# An antibody Fv against a TusA family sulfurtransferase

The binder covers a surface where a helix lies beside a run of β-strand and the N-terminus, with charged and nonpolar side chains close together. This surface belongs to a sulfurtransferase of the TusA family from Betaproteobacteria. Every structure and every effect described here is a computed prediction, with nothing measured in the laboratory.

Target sequence: MTINFDTVLDVRHEDSPIPTIRTKEVLDALPNGQVLKVITNKESSVRNIRTLVANNPFTLLHELKNAEDFLFFIQK

Starting Fv: VH: QVQLQESGPGLVKPSQTLSLTCSFSGFPFSSGKYDIGWIRQPSGKGLEWLAHIHPQDIKDYNPSLKSRLTISKDTSKNQVSLKITSVTAADTAVYFCARINVAERVFDSWGQGTLVTVSS VL: DIQMTQSTSSLSASVGDRVTITCRASQSVWDDLNWYQQKPGKAVKLLIYWADKLQSGVPSRFSGSGSGTDYTLTISSLQQEDFATYFCQQSYSLPFTFGQGTKLEIK

Backbone model:
Amino acid sequence: MTINFDTVLDVRHEDSPIPTIRTKEVLDALPNGQVLKVITNKESSVRNIRTLVANNPFTLLHELKNAEDFLFFIQK
Amino acid sequence: QVQLQESGPGLVKPSQTLSLTCSFSGFPFSSGKYDIGWIRQPSGKGLEWLAHIHPQDIKDYNPSLKSRLTISKDTSKNQVSLKITSVTAADTAVYFCARINVAERVFDSWGQGTLVTVSS
Amino acid sequence: DIQMTQSTSSLSASVGDRVTITCRASQSVWDDLNWYQQKPGKAVKLLIYWADKLQSGVPSRFSGSGSGTDYTLTISSLQQEDFATYFCQQSYSLPFTFGQGTKLEIK
């Protein structure tokens, strides 16, 4: 299945808190309704990104694991 | 308050297509925070996830059954449907629909289930 | 696919007992592990998510623990209404998979 997105943020190999900070920065700058694809390979970032989405006016559309990568599709 | 209810044919003959409908209420499906999914349980056996669908038409299918499954939605009616083609006796089960919290990845509200029997 | 195994299919206990139900995954599921309660003819009920988070409206006598491949559901003081079948389920990767269930019966 292919999920449409407008912007990609690749934070693989980055340590906490950088993935969460950058994800919020990109989402804050997106036009309403646009979709950010976030790529991380750190399990610690998975829970942090889920929490970021829950605490902000963003919507997690889909989360999946592809090989060693975790992918998040988040709508502004 | 959140309610889900399955409806189905009860009895289906082998090789036919099984069609199920989930009608739900009490939450804003269009918000995008929830998927609706299907799980089945053969008598006295475990639960098997089949498929789920997001209001933006994002779909996932159990790979073991993917060639036989079609999930679809009618958001204006608060309904999600599942079709299973070419049924056999192995498809006899209680079929549940459930709401999935997308962020938590959990089936947080379930219907009571509907029995479907595949028999000649 | 990640296989979920509940080694005990049936368990007998008395009201007031402390009960532990175990679940093992074929690979680490990183605390993406949920517990459900099923009674005949009733909607399945979510009890615990993310290994140890109690769902709203679920009595505090239910708790979850574990990590990696090994997870537990504990009922600290069994009540009459707790006689049911309990399933674990992993949500780490698709397909979502369930344990075969542990039936808790009155002794």

Binder residues carry the prefix HC (heavy chain) or LC (light chain), and residues without a prefix belong to the target. Numbering is sequential along each chain and follows no antibody scheme. Each variant is compared with its parent, the best design up to that point.

## CDR-H3 and CDR-H2 along the strands

Predicted affinity for the HC R105E variant goes down. In the parent, this CDR-H3 arginine rests against E63 and hydrogen bonds to its backbone, but also sits near the like charge of R50. Glutamate might be expected to relieve that repulsion, yet the variant cannot be placed reliably on the target. The contact with E63 probably matters more, and glutamate would repel that residue while offering no side-chain donor to its backbone.

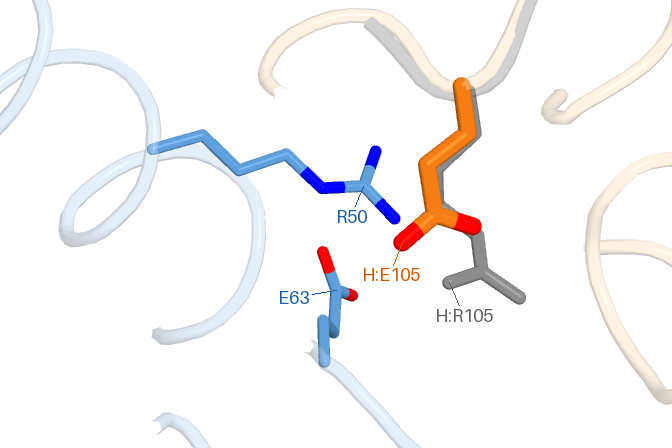
HC R105E is overlaid on the parent complex near R50 and E63, with the old side chain gray, the new one orange and target residues blue. The close-ups each come from a single predicted structure, whose polar contacts are dashed; the description keeps to bonds found in a majority of the models.

The HC H54W change seems to hurt modelled binding. The histidine, in CDR-H2, only grazes L61, and with tryptophan no well-defined complex emerges. A larger ring could in principle cover more of the leucine, but there may be too little room for it.

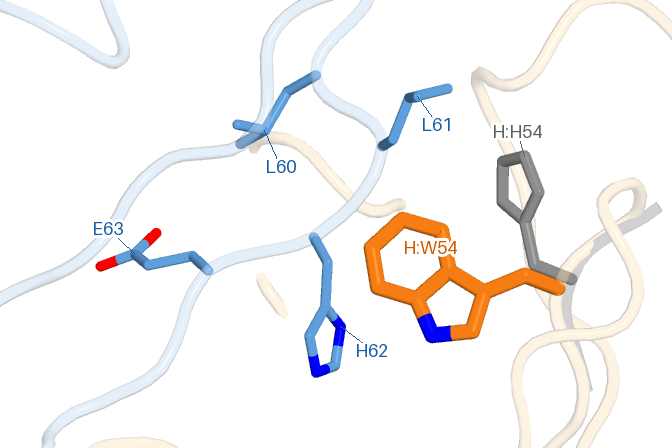
HC H54W is overlaid on the parent complex beside target residues L60, L61, H62 and E63.

In terms of binding the target, HC Q56E is predicted to make the binder inferior to the parent. This CDR-H2 glutamine lies against L61 and hydrogen bonds to Q75, whereas the glutamate variant has an uncertain binding mode. The two side chains are nearly the same shape, so the likely cost is a negative charge next to the nonpolar L61, perhaps along with the loss of the amide donor.

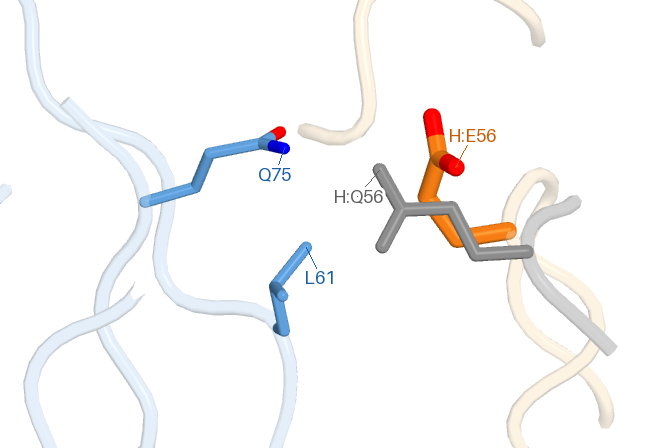
HC Q56E is shown with target residues L61 and Q75.

## CDR-L3 and the heavy-chain loops

Predicted affinity falls for the variant combining HC I58R and LC Y92L. In the parent, HC I58 of CDR-H2 nestles among M1, I3, L61 and H62, while LC Y92 of CDR-L3 lies against K65 and F70. The variant yields no dependable structure of the complex. Arginine would bring charge into a largely nonpolar patch and leucine would remove an aromatic face, so either replacement could be responsible.

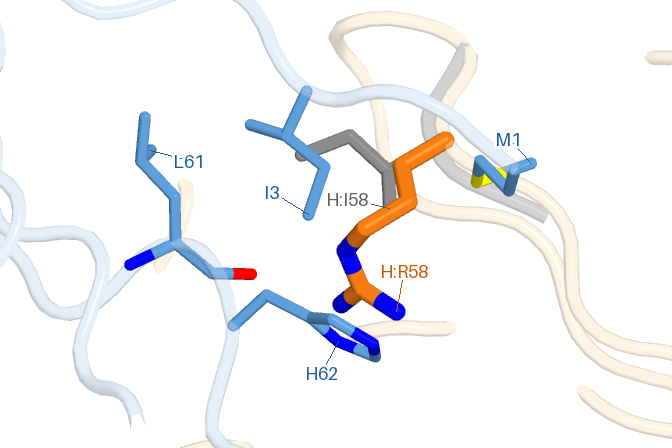
HC I58R is overlaid on the parent complex among target residues M1, I3, L61 and H62.

Pairing HC R105E with LC Y92L appears to weaken computed binding. The replacements remove the arginine that meets E63 and the tyrosine that meets K65 and F70, and the new contacts cannot be assigned. HC R105E is already unfavorable alone, so this result says little about the leucine except that it does not rescue the design.

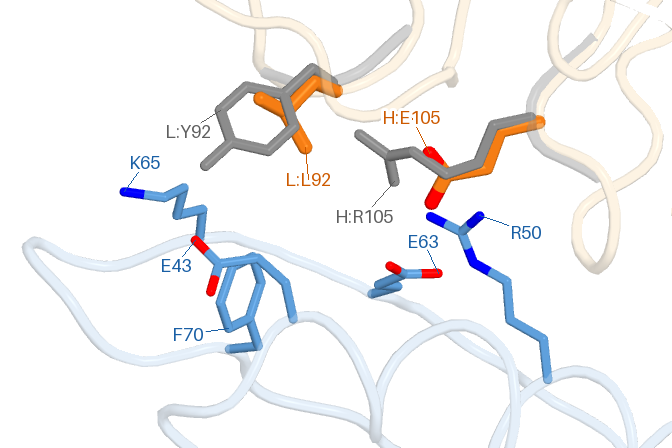
LC Y92L and HC R105E are overlaid on the parent complex with target residues E43, R50, E63, K65 and F70.

Together, HC S31R and HC G32L are expected to leave the binder inferior to the parent. Both positions lie in CDR-H1, where the serine skims T59 and the glycine skims T59 and L60. Larger side chains might extend these marginal contacts, but the variant has no settled position on the target. Crowding or a changed loop shape is plausible, and the effects of the two replacements cannot be separated.

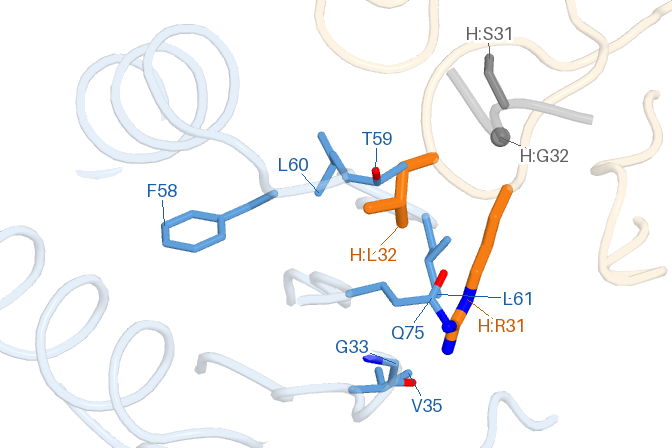
HC S31R and HC G32L are overlaid on the parent complex near target residues including T59, L60, L61 and Q75.

## The helix and the N-terminal patch

Predicted affinity for the LC W30F variant stays about the same, and the parent is retained. Like tryptophan, phenylalanine at this CDR-L1 position leans on E43 and hydrogen bonds through its backbone to R47. The smaller ring apparently supplies enough surface, and the backbone bond does not call for a particular side chain.

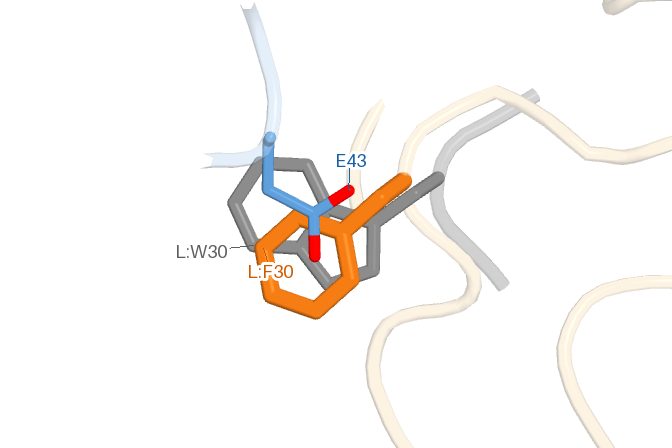
LC W30F is shown with target residue E43.

The combination of HC I58W and LC W50D seems to impair predicted binding. The parent's isoleucine fits against M1, I3, L61 and H62, and its CDR-L2 tryptophan lies against R47. Aspartate could in principle pair with that arginine, but there is no reliable complex in which to see such a bond. Excess bulk at HC 58, loss of the ring at LC 50, or both may account for the decline.

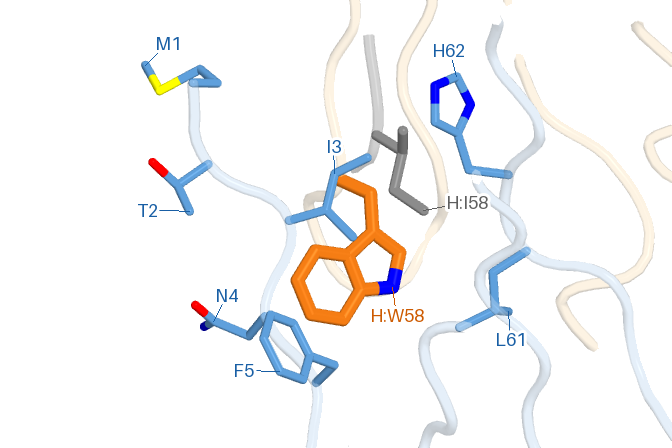
HC I58W is shown with the target's N-terminal residues M1 to F5, along with L61 and H62.

In terms of modelled binding, HC K59H leaves the binder on par with the parent and is not carried forward. Lysine and histidine at this CDR-H2 position both touch M1, which suggests that the contact does not need a full positive charge.

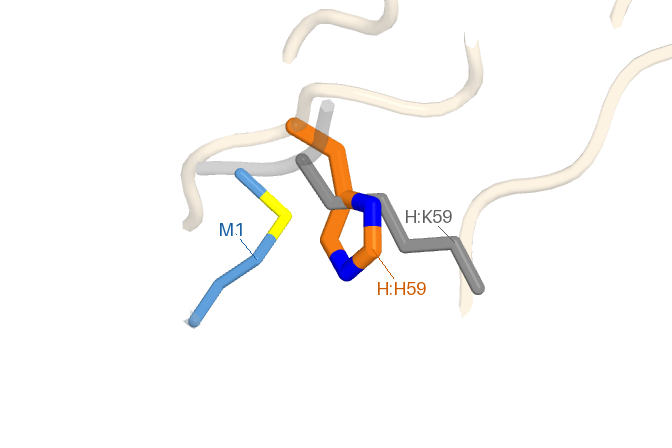
HC K59H is shown with target residue M1.

## The strand from L60 to E63 and its neighbors

Predicted affinity goes down for the variant carrying HC A103N and HC R105G. In the parent's CDR-H3, the alanine only just reaches R50 and L60, while the arginine engages E63. The variant's binding geometry is unresolved. Glycine removes the arginine side chain and may loosen the loop, and asparagine puts a polar amide near L60, but neither effect is isolated.

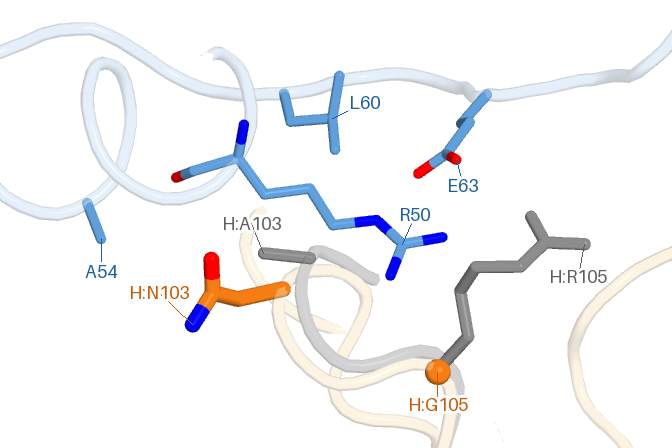
HC A103N and HC R105G are overlaid on the parent complex with target residues R50, A54, L60 and E63.

The HC K59T change seems to do little to predicted binding, so the lysine stays. Threonine keeps the contact with M1 despite being short, branched and neutral. Taken with the histidine result, this points to a position that accepts quite different side chains.

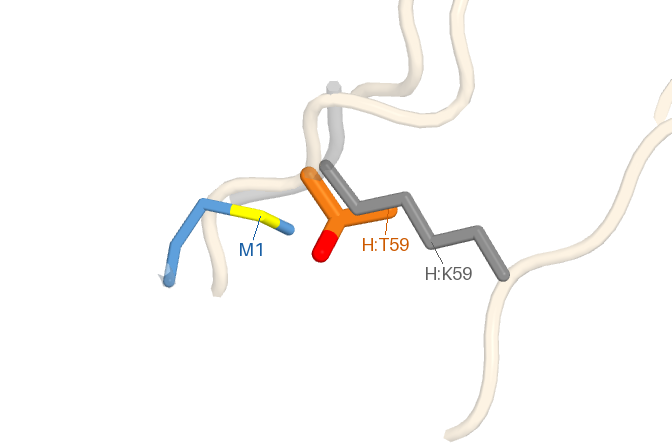
HC K59T is shown beside target residue M1.

HC D60S is computed to make the binder inferior to the parent. The CDR-H2 aspartate hydrogen bonds to H62, and with serine the Fv finds no clear seat on the target. Serine can also form hydrogen bonds, but it may lack the reach or the negative charge that suits this histidine.

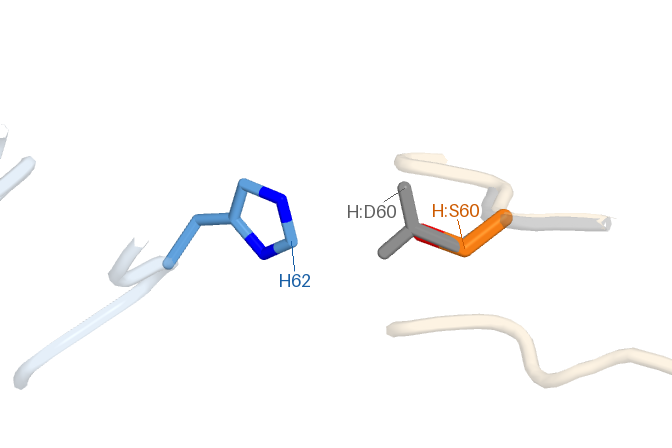
HC D60S is overlaid on the parent complex next to target residue H62.

Predicted affinity for the HC D60R variant also drops. The carboxylate that bonds to H62 gives way to a long, positive hydrogen-bond donor, and the complex is again poorly defined. Since both a small neutral residue and a large basic one are unfavorable, the position probably needs a well-placed acceptor such as aspartate.

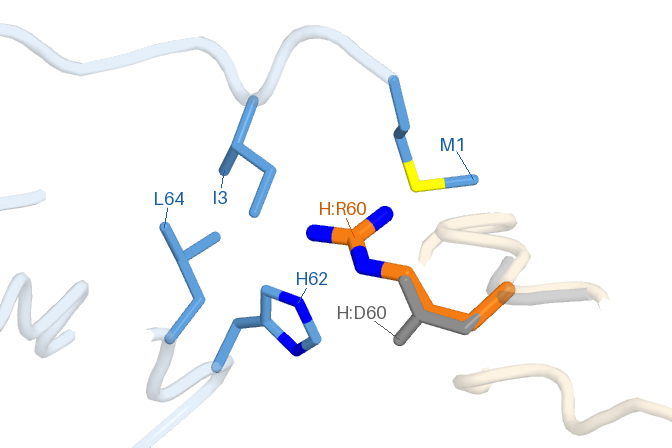
HC D60R is overlaid on the parent complex with target residues M1, I3, H62 and L64.

The joint replacement HC D57N and HC R105N seems to hurt modelled binding. The parent's CDR-H2 aspartate makes only glancing contact with M1, whereas the arginine lies along E63 and bonds to its backbone. No trustworthy contacts are available for either asparagine. Every variant that removes HC R105 fares worse, making that loss the likelier cause, although HC D57N may contribute.

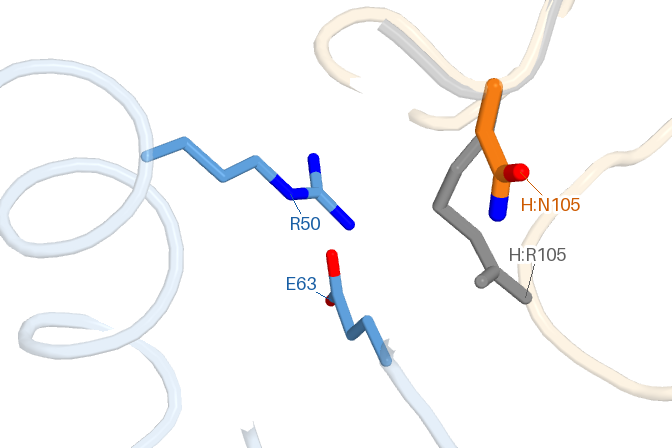
HC R105N is overlaid on the parent complex near target residues R50 and E63.

In terms of binding the target, HC Q56V with HC A103L is predicted to make the binder far superior to the parent. The valine gives up glutamine's contacts with L61 and Q75 and makes no persistent contact of its own. Where alanine scarcely reached R50 and L60, leucine now fits against R50, V53, A54 and L60, spanning helix and strand.

Filling this largely nonpolar space is the most plausible source of the gain, although no variant tests the leucine alone and an indirect benefit from valine remains possible. The result also shows that the bond from HC Q56 to Q75 is dispensable in this setting. Both replacements are carried forward in the new parent.

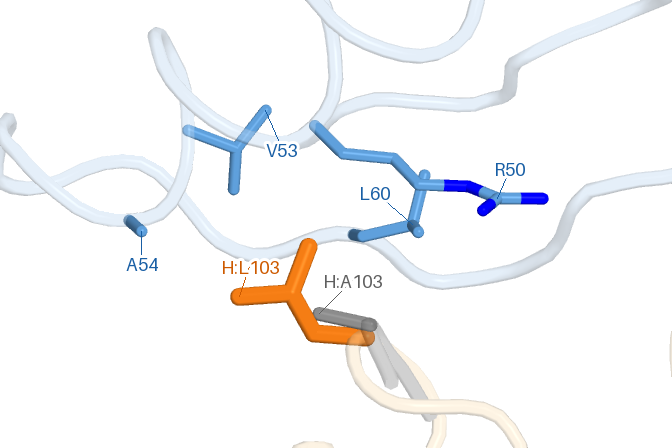
HC A103L is shown with target residues R50, V53, A54 and L60.

## The helix arginines and the strand surface

Predicted affinity falls sharply for the variant with HC S31N and LC D32F. The serine has only a faint contact with T59, but the CDR-L1 aspartate forms salt bridges with R47 and R50. The variant cannot be positioned with confidence. Phenylalanine offers these arginines no countercharge, which probably explains much of the loss, though HC S31N is not tested separately.

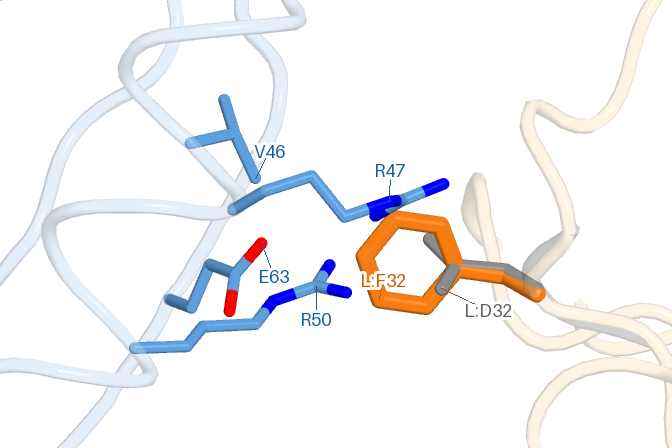
LC D32F is overlaid on the parent complex with target residues V46, R47, R50 and E63.

Combining HC D60G with HC V102Y seems to hurt computed binding severely. Glycine removes the side chain that bonds to H62, and tyrosine puts a large ring where the compact CDR-H3 valine meets L60. The resulting interface is uncertain. The decline agrees with the other replacements of HC D60, so it does not establish whether tyrosine alone would be tolerated.

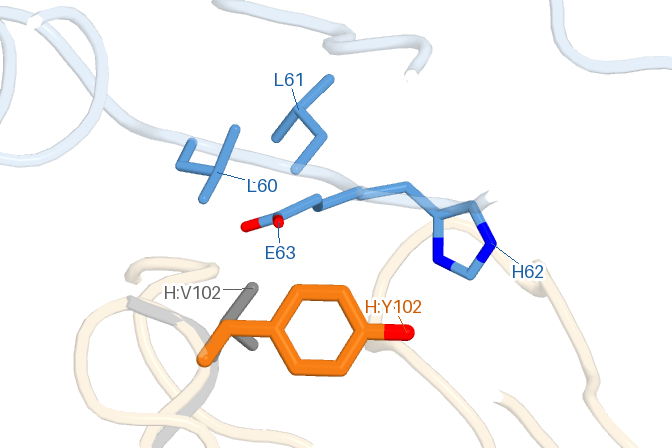
HC V102Y is overlaid on the parent complex beside target residues L60, L61, H62 and E63.

HC G32R is expected to make the binder superior to the parent, and it is carried forward. Glycine at this CDR-H1 position only brushes T59 and L60, whereas arginine extends along L61 and hydrogen bonds to Q75. Elsewhere in the interface, LC W30 gains a hydrogen bond to E43.

Arginine's aliphatic stem and polar tip appear to suit the same target residues that HC Q56 contacts in the starting design. The earlier HC G32L variant differs in several ways: leucine has no polar tip, it comes with HC S31R, and HC Q56 still occupies the site. Any of these could explain the contrast.

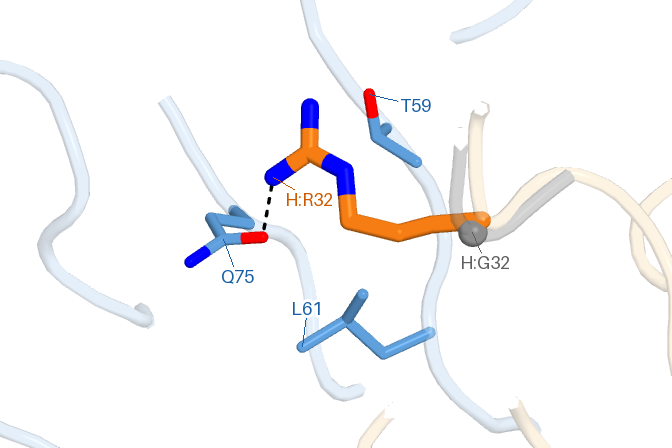
HC G32R is shown with target residues T59, L61 and Q75.

## The whole interface

The best design overall carries HC G32R, HC Q56V and HC A103L with an unchanged light chain. Its predicted binding is far better than that of the starting Fv, and its interface is modelled with confidence.

Final Fv: VH: QVQLQESGPGLVKPSQTLSLTCSFSGFPFSSRKYDIGWIRQPSGKGLEWLAHIHPVDIKDYNPSLKSRLTISKDTSKNQVSLKITSVTAADTAVYFCARINVLERVFDSWGQGTLVTVSS VL: DIQMTQSTSSLSASVGDRVTITCRASQSVWDDLNWYQQKPGKAVKLLIYWADKLQSGVPSRFSGSGSGTDYTLTISSLQQEDFATYFCQQSYSLPFTFGQGTKLEIK

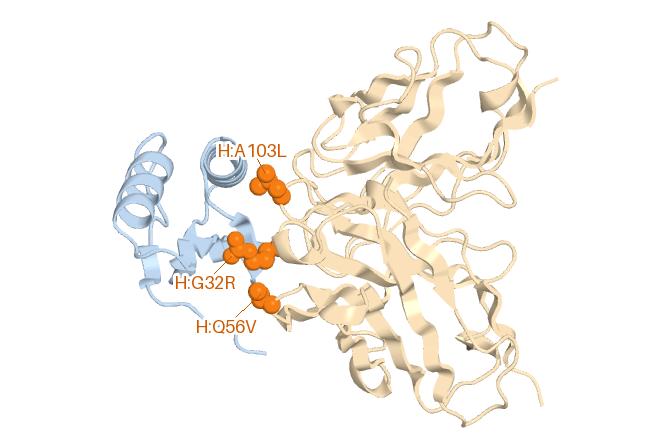
The final complex is shown with the target pale blue, the binder pale orange and the side chains of HC R32, HC V56 and HC L103 as orange spheres.

The predictions favor aliphatic side chains over the target's nonpolar surface: HC L103 between V53, A54, R50 and L60, HC V102 on L60, and HC I58 against I3, L61 and H62. Around them, the preferred polar partners are aspartate at LC 32 for R47 and R50, aspartate at HC 60 for H62, and arginine at HC 32 to reach across L61 to Q75. Arginine is also favored at HC 105 despite the nearby R50, and in the final model it forms a salt bridge with E63. Light-chain aromatics complete the site, with LC W30 and LC Y92 both bonding to E43 and the tyrosine also covering K65 and F70.

There is some latitude in the starting design, where LC 30 accepts phenylalanine and HC 59 accepts histidine or threonine without a predicted gain. The predictions argue directly against tryptophan at HC 54, glutamate at HC 56 or HC 105, and serine or arginine at HC 60. On the weaker evidence of paired replacements, they also discourage charge or bulk at HC 58 and loss of the acid at LC 32. Overall, they favor keeping the charged anchors and extending marginal contacts where there is room and the new side chain matches the surface it reaches.